Engineer: The target is a chagasin family peptidase inhibitor, I42, from Calidithermus, possibly just one domain of it.

Target sequence: MSKVLTDADHDREVELRPGEELELRLKENPTTGYRWSLEAPDPALLQLLEDDFALAPGGAIGAGGERIFRFRAQAPGQLTLRLRHWQAWSGESSVERHFRLHLRVA

The starting design, a 71-residue minibinder: GLSKEEIEELYSYYNQYFYAKSEEEKEAIVEKVKQNEKMAKAFLELVREDAKRYKAFKPIQDEVEARFLAQ

Here is the predicted structure of the unmutated complex.
């Protein structure tokens, strides 16, 4: 009932069934000010369940970890899930990485 | 509020603090931050907000607040 994806899955096509959960784990060190920002998906298609940060095993927070997004597919349809890794106060020029997934809910 | 330059300075201290491996390094960073009252308030506010956002930061908030209150 749950798929787990990472940075390596950038630009992949992913199939989900209604009610199926998707967990996305992206590398992040929030203490640098660089953080993943999620472009909000249509909640009628994909509902955000969790947005949290987990430390790398054995590491200090300053060494970073993973930003964790968890979603539930709500209804059949297609969407592109989009995120950017940036210092939001610096604006678009600070975007150092984009992440996207092409989701089909059937 | 903070200027862009001040926010960059804030995150420099923030990263240094949370990357520090010893109590002495953490205390030295806190002492530098406390020399600027505006920066000290911003540092505390940032850790409090991150503790609200992310579970991993809650124990860190307690540690940081204790250090800023210590004389």

What does the site look like?

Analyst: It includes the target's helical residues Pro30 to Thr32, Ile61, Gly62, Trp89 and Ser90, and strand residues such as Arg35, Asp52, Phe53 and Arg67. Every structure and binding outcome here is computed, and none is measured.

Engineer: What happens to the binder with p.Phe18Ser and p.Phe57Ile?

Analyst: The modelled interaction gets much weaker. In helix 1, Ser18 keeps the old ring's partners, target Thr31 and Ile61, and adds a hydrogen bond to Thr31. In helix 4, Phe57 lies against target Pro30, Thr31, Phe53 and Ile61, but isoleucine reaches only Ile61. The new bond probably cannot repay the lost nonpolar surface.

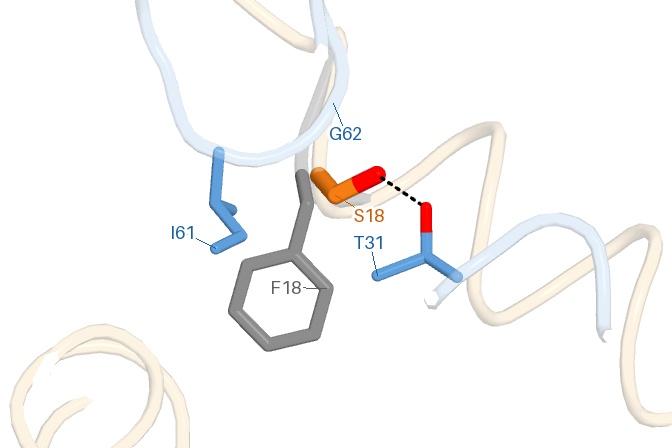
The p.Phe18Ser swap near target Thr31, Ile61 and Gly62, with the old side chain gray, the new one orange and target residues blue. Throughout, dashed lines are the polar contacts of just the one model drawn; some don't hold up in repeat predictions, and the text doesn't count them.

Engineer: And p.Tyr11Met with p.Tyr54Lys?

Analyst: This variant is far weaker in the model, with no reliable placement on the target. In the starting design, Tyr11 of helix 1 covers target Thr31 to Gly33 and Trp89. Tyr54, in a loop, rests on target Asp52 and Phe53 and hydrogen-bonds to Arg67. Both rings go, and lysine may put a positive charge near that arginine.

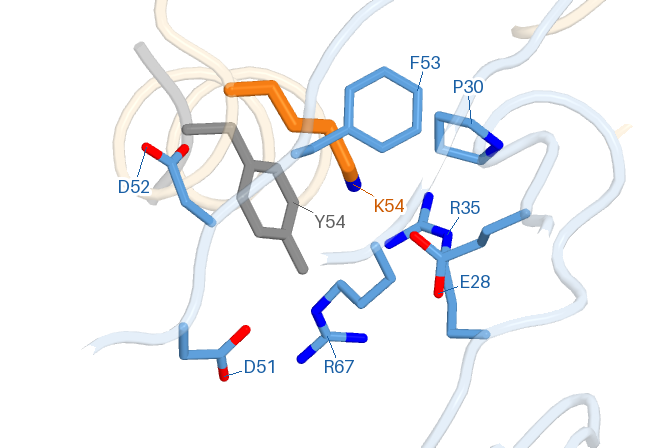
The p.Tyr54Lys swap beside target Asp52, Phe53 and Arg67.

Engineer: What about p.Tyr11Leu and p.Tyr19Phe?

Analyst: The modelled interaction weakens sharply, and no dependable pose emerges. Leucine lacks the reach and flat face that Tyr11 offers the target. Tyr19, later in helix 1, meets target Gly62 and Ala63 and loses only its hydroxyl. Position 11 looks the likelier cause, though the pair cannot be separated.

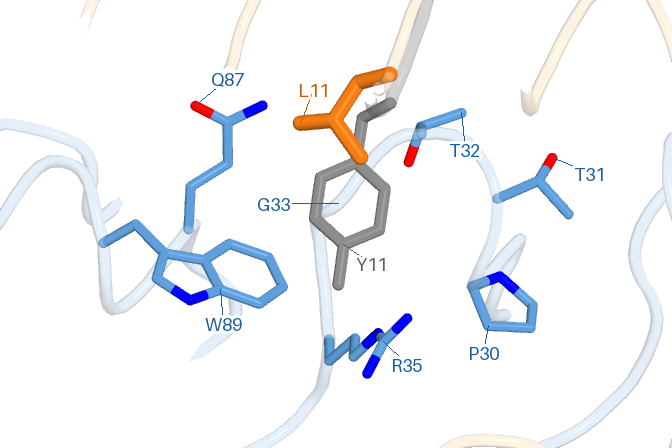
The p.Tyr11Leu swap among target Thr31, Thr32, Gly33 and Trp89.

Engineer: How does p.Tyr54Ser with p.Phe57Met do?

Analyst: The modelled interaction gets stronger, making this the current lead. Ser54 still hydrogen-bonds to target Arg67 but gives up the ring's packing, and Met57 only grazes target Ile61. The binder shifts, bringing its Ile7, Leu10 and Tyr11 against target Ser90, Trp89 and Gln87, respectively, while Tyr11 leaves target Thr31 and Thr32. The gain may come from this repositioning.

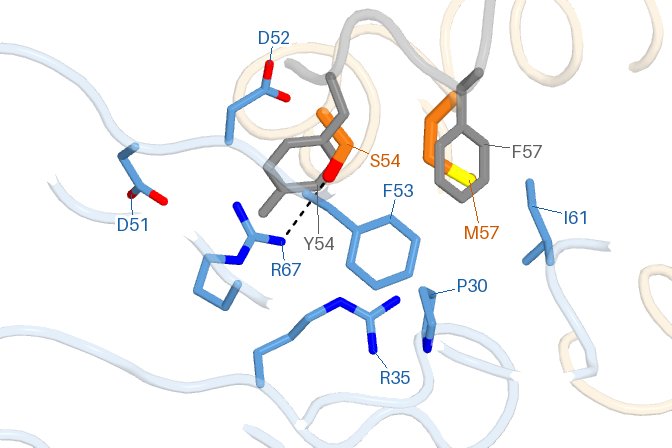
The p.Tyr54Ser and p.Phe57Met swaps near target Phe53, Ile61 and Arg67.

Engineer: From that lead, what do p.Tyr11His and p.Leu46Phe give?

Analyst: A much weaker modelled interaction, with no trustworthy pose. In the lead, Tyr11 sits against target Gly33, Gln87 and Trp89 and hydrogen-bonds to the Trp89 backbone. Histidine is aromatic too, but may be too short to do the same. Leu46 in helix 3 only brushes that tryptophan, and a bulkier ring could disturb the binder's own packing.

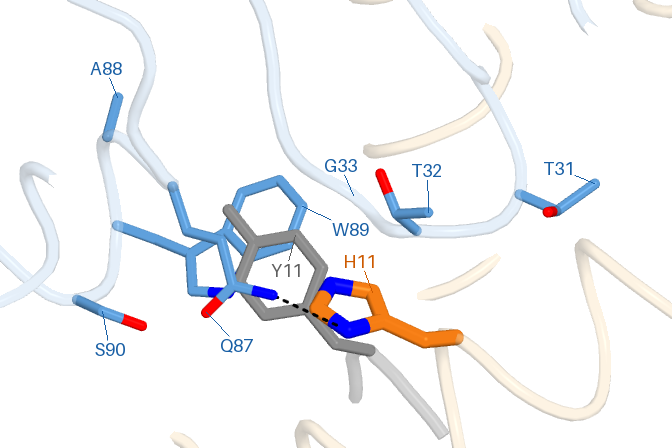
The p.Tyr11His swap near target Gly33, Gln87 and Trp89.

Engineer: Suppose the swaps are p.Leu2Arg and p.Arg53Tyr.

Analyst: The modelled interaction falls off steeply, and the binder's position becomes uncertain. Leu2, in the opening loop, offers target Trp89 a nonpolar contact that the swap trades for a charged side chain. Arg53 in helix 3 forms a salt bridge with target Asp51 and a hydrogen bond to the backbone of target Trp36. Uncharged tyrosine cannot make that bridge.

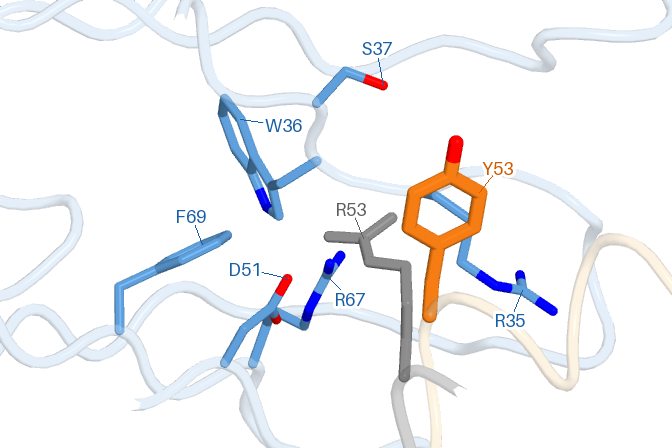
The p.Arg53Tyr swap near target Trp36, Asp51 and Arg67.

Engineer: Where do p.Ile7Val and p.Tyr19Val leave us?

Analyst: With a stronger modelled interaction and a new current lead, which keeps Ser54 and Met57. Val7 in helix 1 touches target Trp89 and Ser90 just as isoleucine does. Val19 only skims target Thr31, which tyrosine lies against, and binder Leu46 settles onto target Trp89. Smaller side chains may let the helices seat better, but the contacts do not clearly explain the gain.

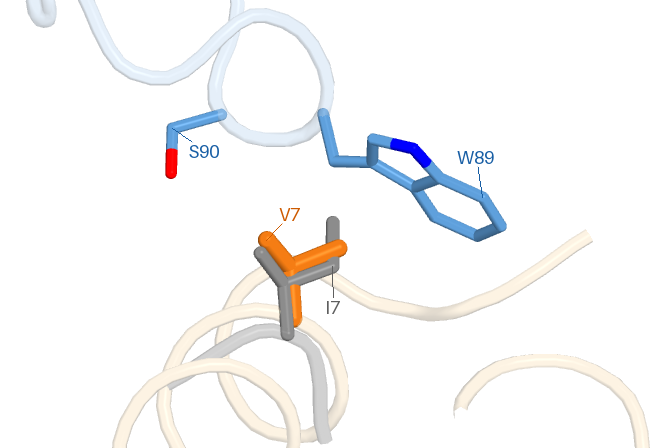
The p.Ile7Val swap beside target Trp89 and Ser90.

Engineer: What if p.Val7Ile and p.Ser54Tyr restore those starting residues?

Analyst: The modelled interaction is far weaker, without a credible pose. The lead has Val7 on target Trp89 and Ser90, and Ser54 bonded to target Arg67. Both replacements are tolerated in the starting design, so the trouble presumably lies in the combination, perhaps Tyr54 alongside Met57.

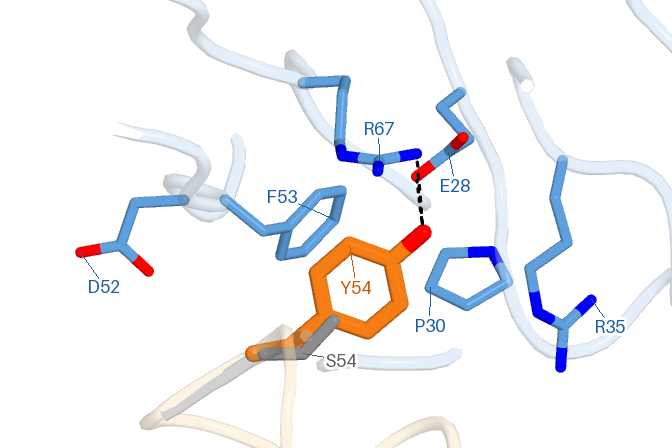
The p.Ser54Tyr swap near target Asp52, Phe53 and Arg67.

Engineer: How about p.Tyr11Ile with p.Arg53Asn?

Analyst: That greatly weakens the modelled interaction and leaves the docking unresolved. Isoleucine has no hydroxyl to replace the hydrogen bonds from Tyr11 to the backbone of target Ala88 and Trp89. Asparagine is short and neutral, so it cannot supply the salt bridge from Arg53 to target Asp51. Either loss could matter.

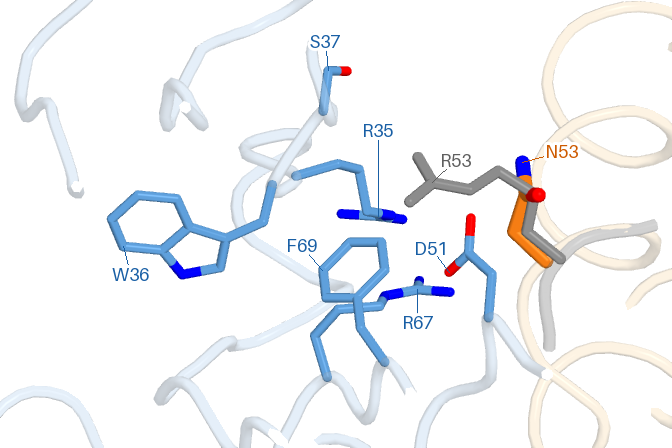
The p.Arg53Asn swap near target Trp36, Asp51 and Arg67, with the variant overlaid on the earlier design's pose.

Engineer: What comes of p.Phe18Ala and p.Ala42Gly?

Analyst: The modelled interaction gets weaker. Phe18 spans target Thr31 and Ile61, whereas alanine hardly reaches Thr31. Ala42 in helix 3 rests on target Trp89, a contact that nearly vanishes with glycine, which also tends to loosen helices. Binder Asn15 and Met57 pick up target Thr31 and Pro30, respectively, apparently without making up the difference.

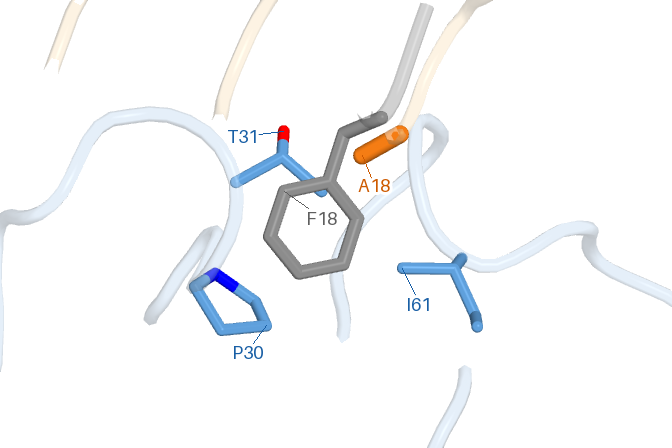
The p.Phe18Ala swap beside target Pro30, Thr31 and Ile61.

Engineer: And p.Glu45Ile together with p.Glu49Ile?

Analyst: The model gives a far weaker interaction and no convincing pose. Both helix 3 glutamates lie against target Trp89 in the lead, and Glu49 hydrogen-bonds to it. Tryptophan is largely nonpolar, but its ring NH can donate a hydrogen bond that isoleucine cannot accept. Branched side chains may also fit poorly here.

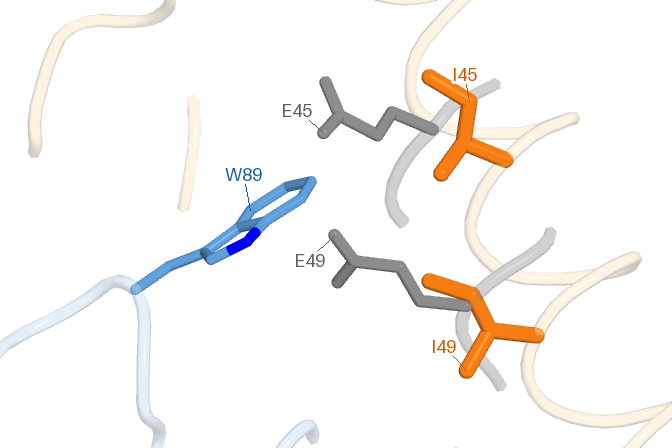
The p.Glu49Ile and p.Glu45Ile swaps around target Trp89.

Engineer: What do p.Glu49Gln and p.Ala56Leu do?

Analyst: They make the modelled interaction much weaker. Gln49 loses the hydrogen bond to target Trp89 and keeps only a glancing contact, which suggests a neutral amide is a poor substitute in this pose. In helix 4, Ala56 lightly touches target Phe53, Leu55 and Ile61. Leucine gains no firmer hold for its bulk and loses Ile61.

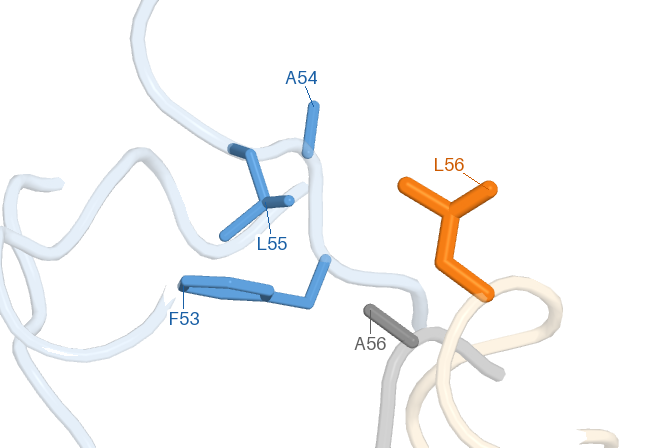
The p.Ala56Leu swap near target Phe53, Ala54 and Leu55.

Engineer: What about p.Ser54Tyr paired with p.Met57Phe?

Analyst: The modelled interaction gets stronger, and this becomes the current lead, retaining Val7 and Val19. Tyr54 keeps the hydrogen bond to target Arg67 and adds packing on Asp52, Phe53 and Arg67. Phe57 extends beyond target Ile61 to Pro30 and Phi53's ring. The pose shifts, so binder Lys4 and Glu8 meet target Trp89 as Leu2 and Leu10 leave it. Since Tyr54 fares badly in the variant with Ile7 and Met57, its value seems to depend on its company.

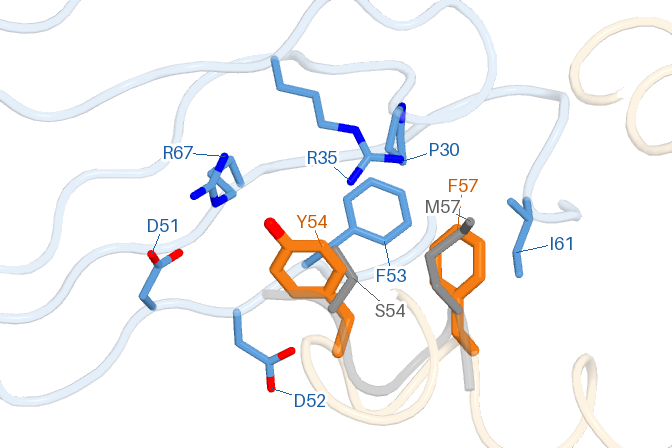
The p.Ser54Tyr and p.Met57Phe swaps near target Pro30, Phe53, Ile61 and Arg67.

Engineer: On that lead, how do p.Lys4Gln and p.Leu46Phe fare?

Analyst: The modelled interaction ends up much weaker. Gln4 in helix 1 leans on target Trp89 as lysine does, while Phe46 loses leucine's faint contact with target Arg35. Such small changes do not explain the drop. Losing a positive charge beside an aromatic ring, or crowding within the binder, might contribute.

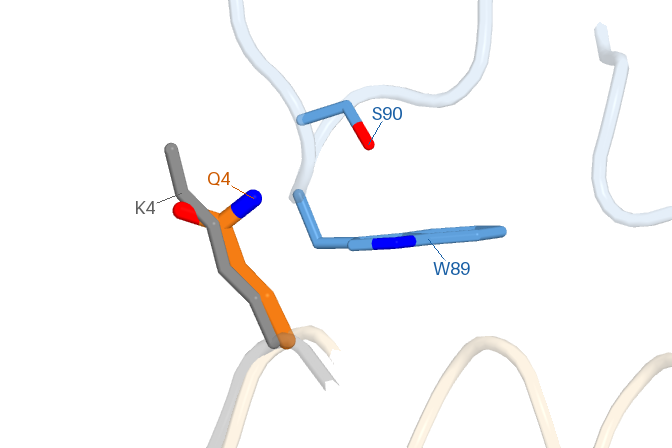
The p.Lys4Gln swap beside target Trp89 and Ser90.

Engineer: And p.Tyr11Leu with p.Val19Phe?

Analyst: Far weaker is the prediction, with no settled pose. Tyr11 here bridges target Thr32, Gly33 and Trp89, a spread leucine probably cannot cover. Val19 sits against target Gly62, where phenylalanine adds considerable bulk.

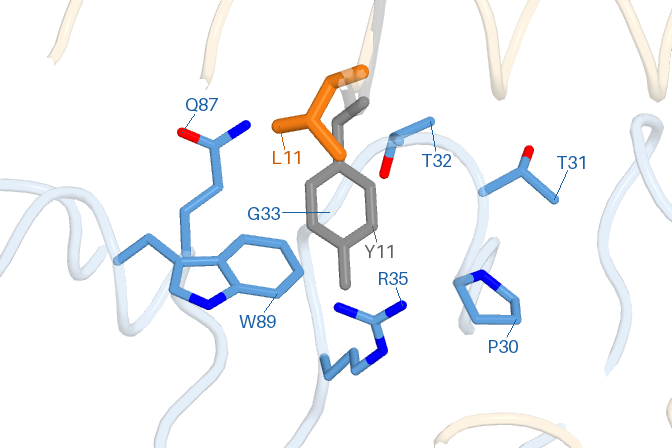
The p.Tyr11Leu swap near target Thr32, Gly33 and Trp89.

Engineer: What happens with p.Tyr11Ile and p.Tyr54Val?

Analyst: The modelled interaction weakens greatly, and the binder cannot be placed with confidence. Short, branched side chains replace the ring on target Thr32, Gly33 and Trp89 and the ring on target Asp52 and Phe53. Valine also cannot make the hydrogen bond to target Arg67 that both tyrosine and serine provide.

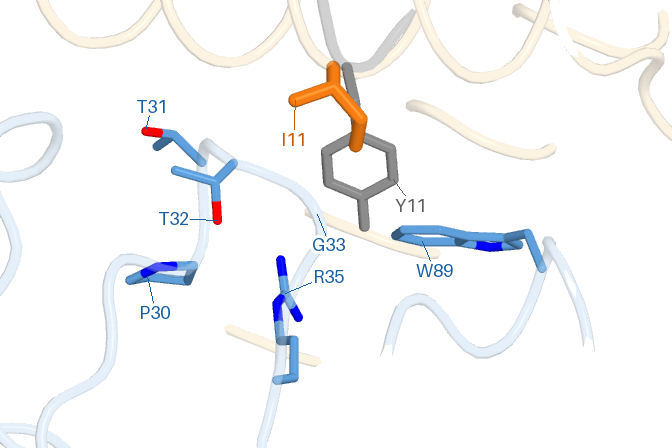
The p.Tyr11Ile swap among target Thr32, Gly33 and Trp89.

Engineer: Which design is best overall?

Analyst: The one with Tyr54 and Phe57 restored together, which differs from the start only by p.Ile7Val and p.Tyr19Val. Its modelled interaction is far stronger than the starting design's, and its predicted interface is confident. The two valines share the credit, since no variant separates them.

The final sequence: GLSKEEVEELYSYYNQYFVAKSEEEKEAIVEKVKQNEKMAKAFLELVREDAKRYKAFKPIQDEVEARFLAQ

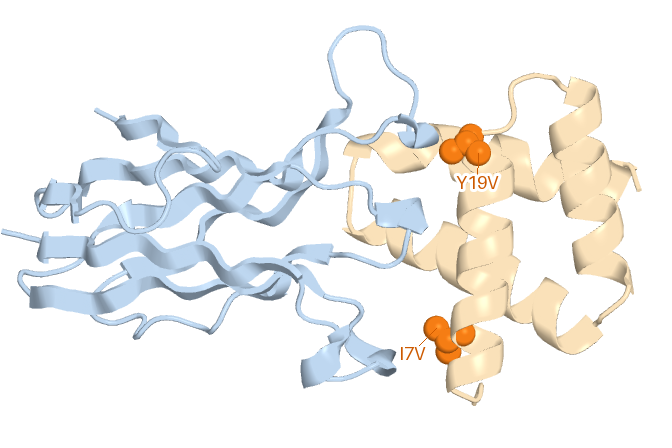
The whole final complex, with the target pale blue, the binder pale orange and the side chains that differ from the start as orange spheres.

Engineer: So what does this target want from a binder?

Analyst: In helix 1, the predictions favor Tyr11 against target Thr32, Gly33 and Trp89, Phe18 across target Thr31 and Ile61, and compact valines at 7 and 19. Every variant replacing Tyr11 loses its pose, although each carries a second swap. Binder Lys4 and Glu8 also flank target Trp89, and binder Asn15 hydrogen-bonds to target Thr31.

Further along, they favor a hydroxyl at binder position 54 for target Arg67, best as tyrosine alongside Phe57, which covers target Pro30, Phe53 and Ile61. Salt bridges link binder Asp50 to target Arg35, and binder Lys55 to target Glu50 and Asp52.

On the evidence of paired swaps, the predictions argue against shrinking Phe18, adding bulk at 46 or 56, or replacing Glu49 or Arg53. Contacts at those last two depend on the pose, so each swap is best judged with the rest of the binder in view.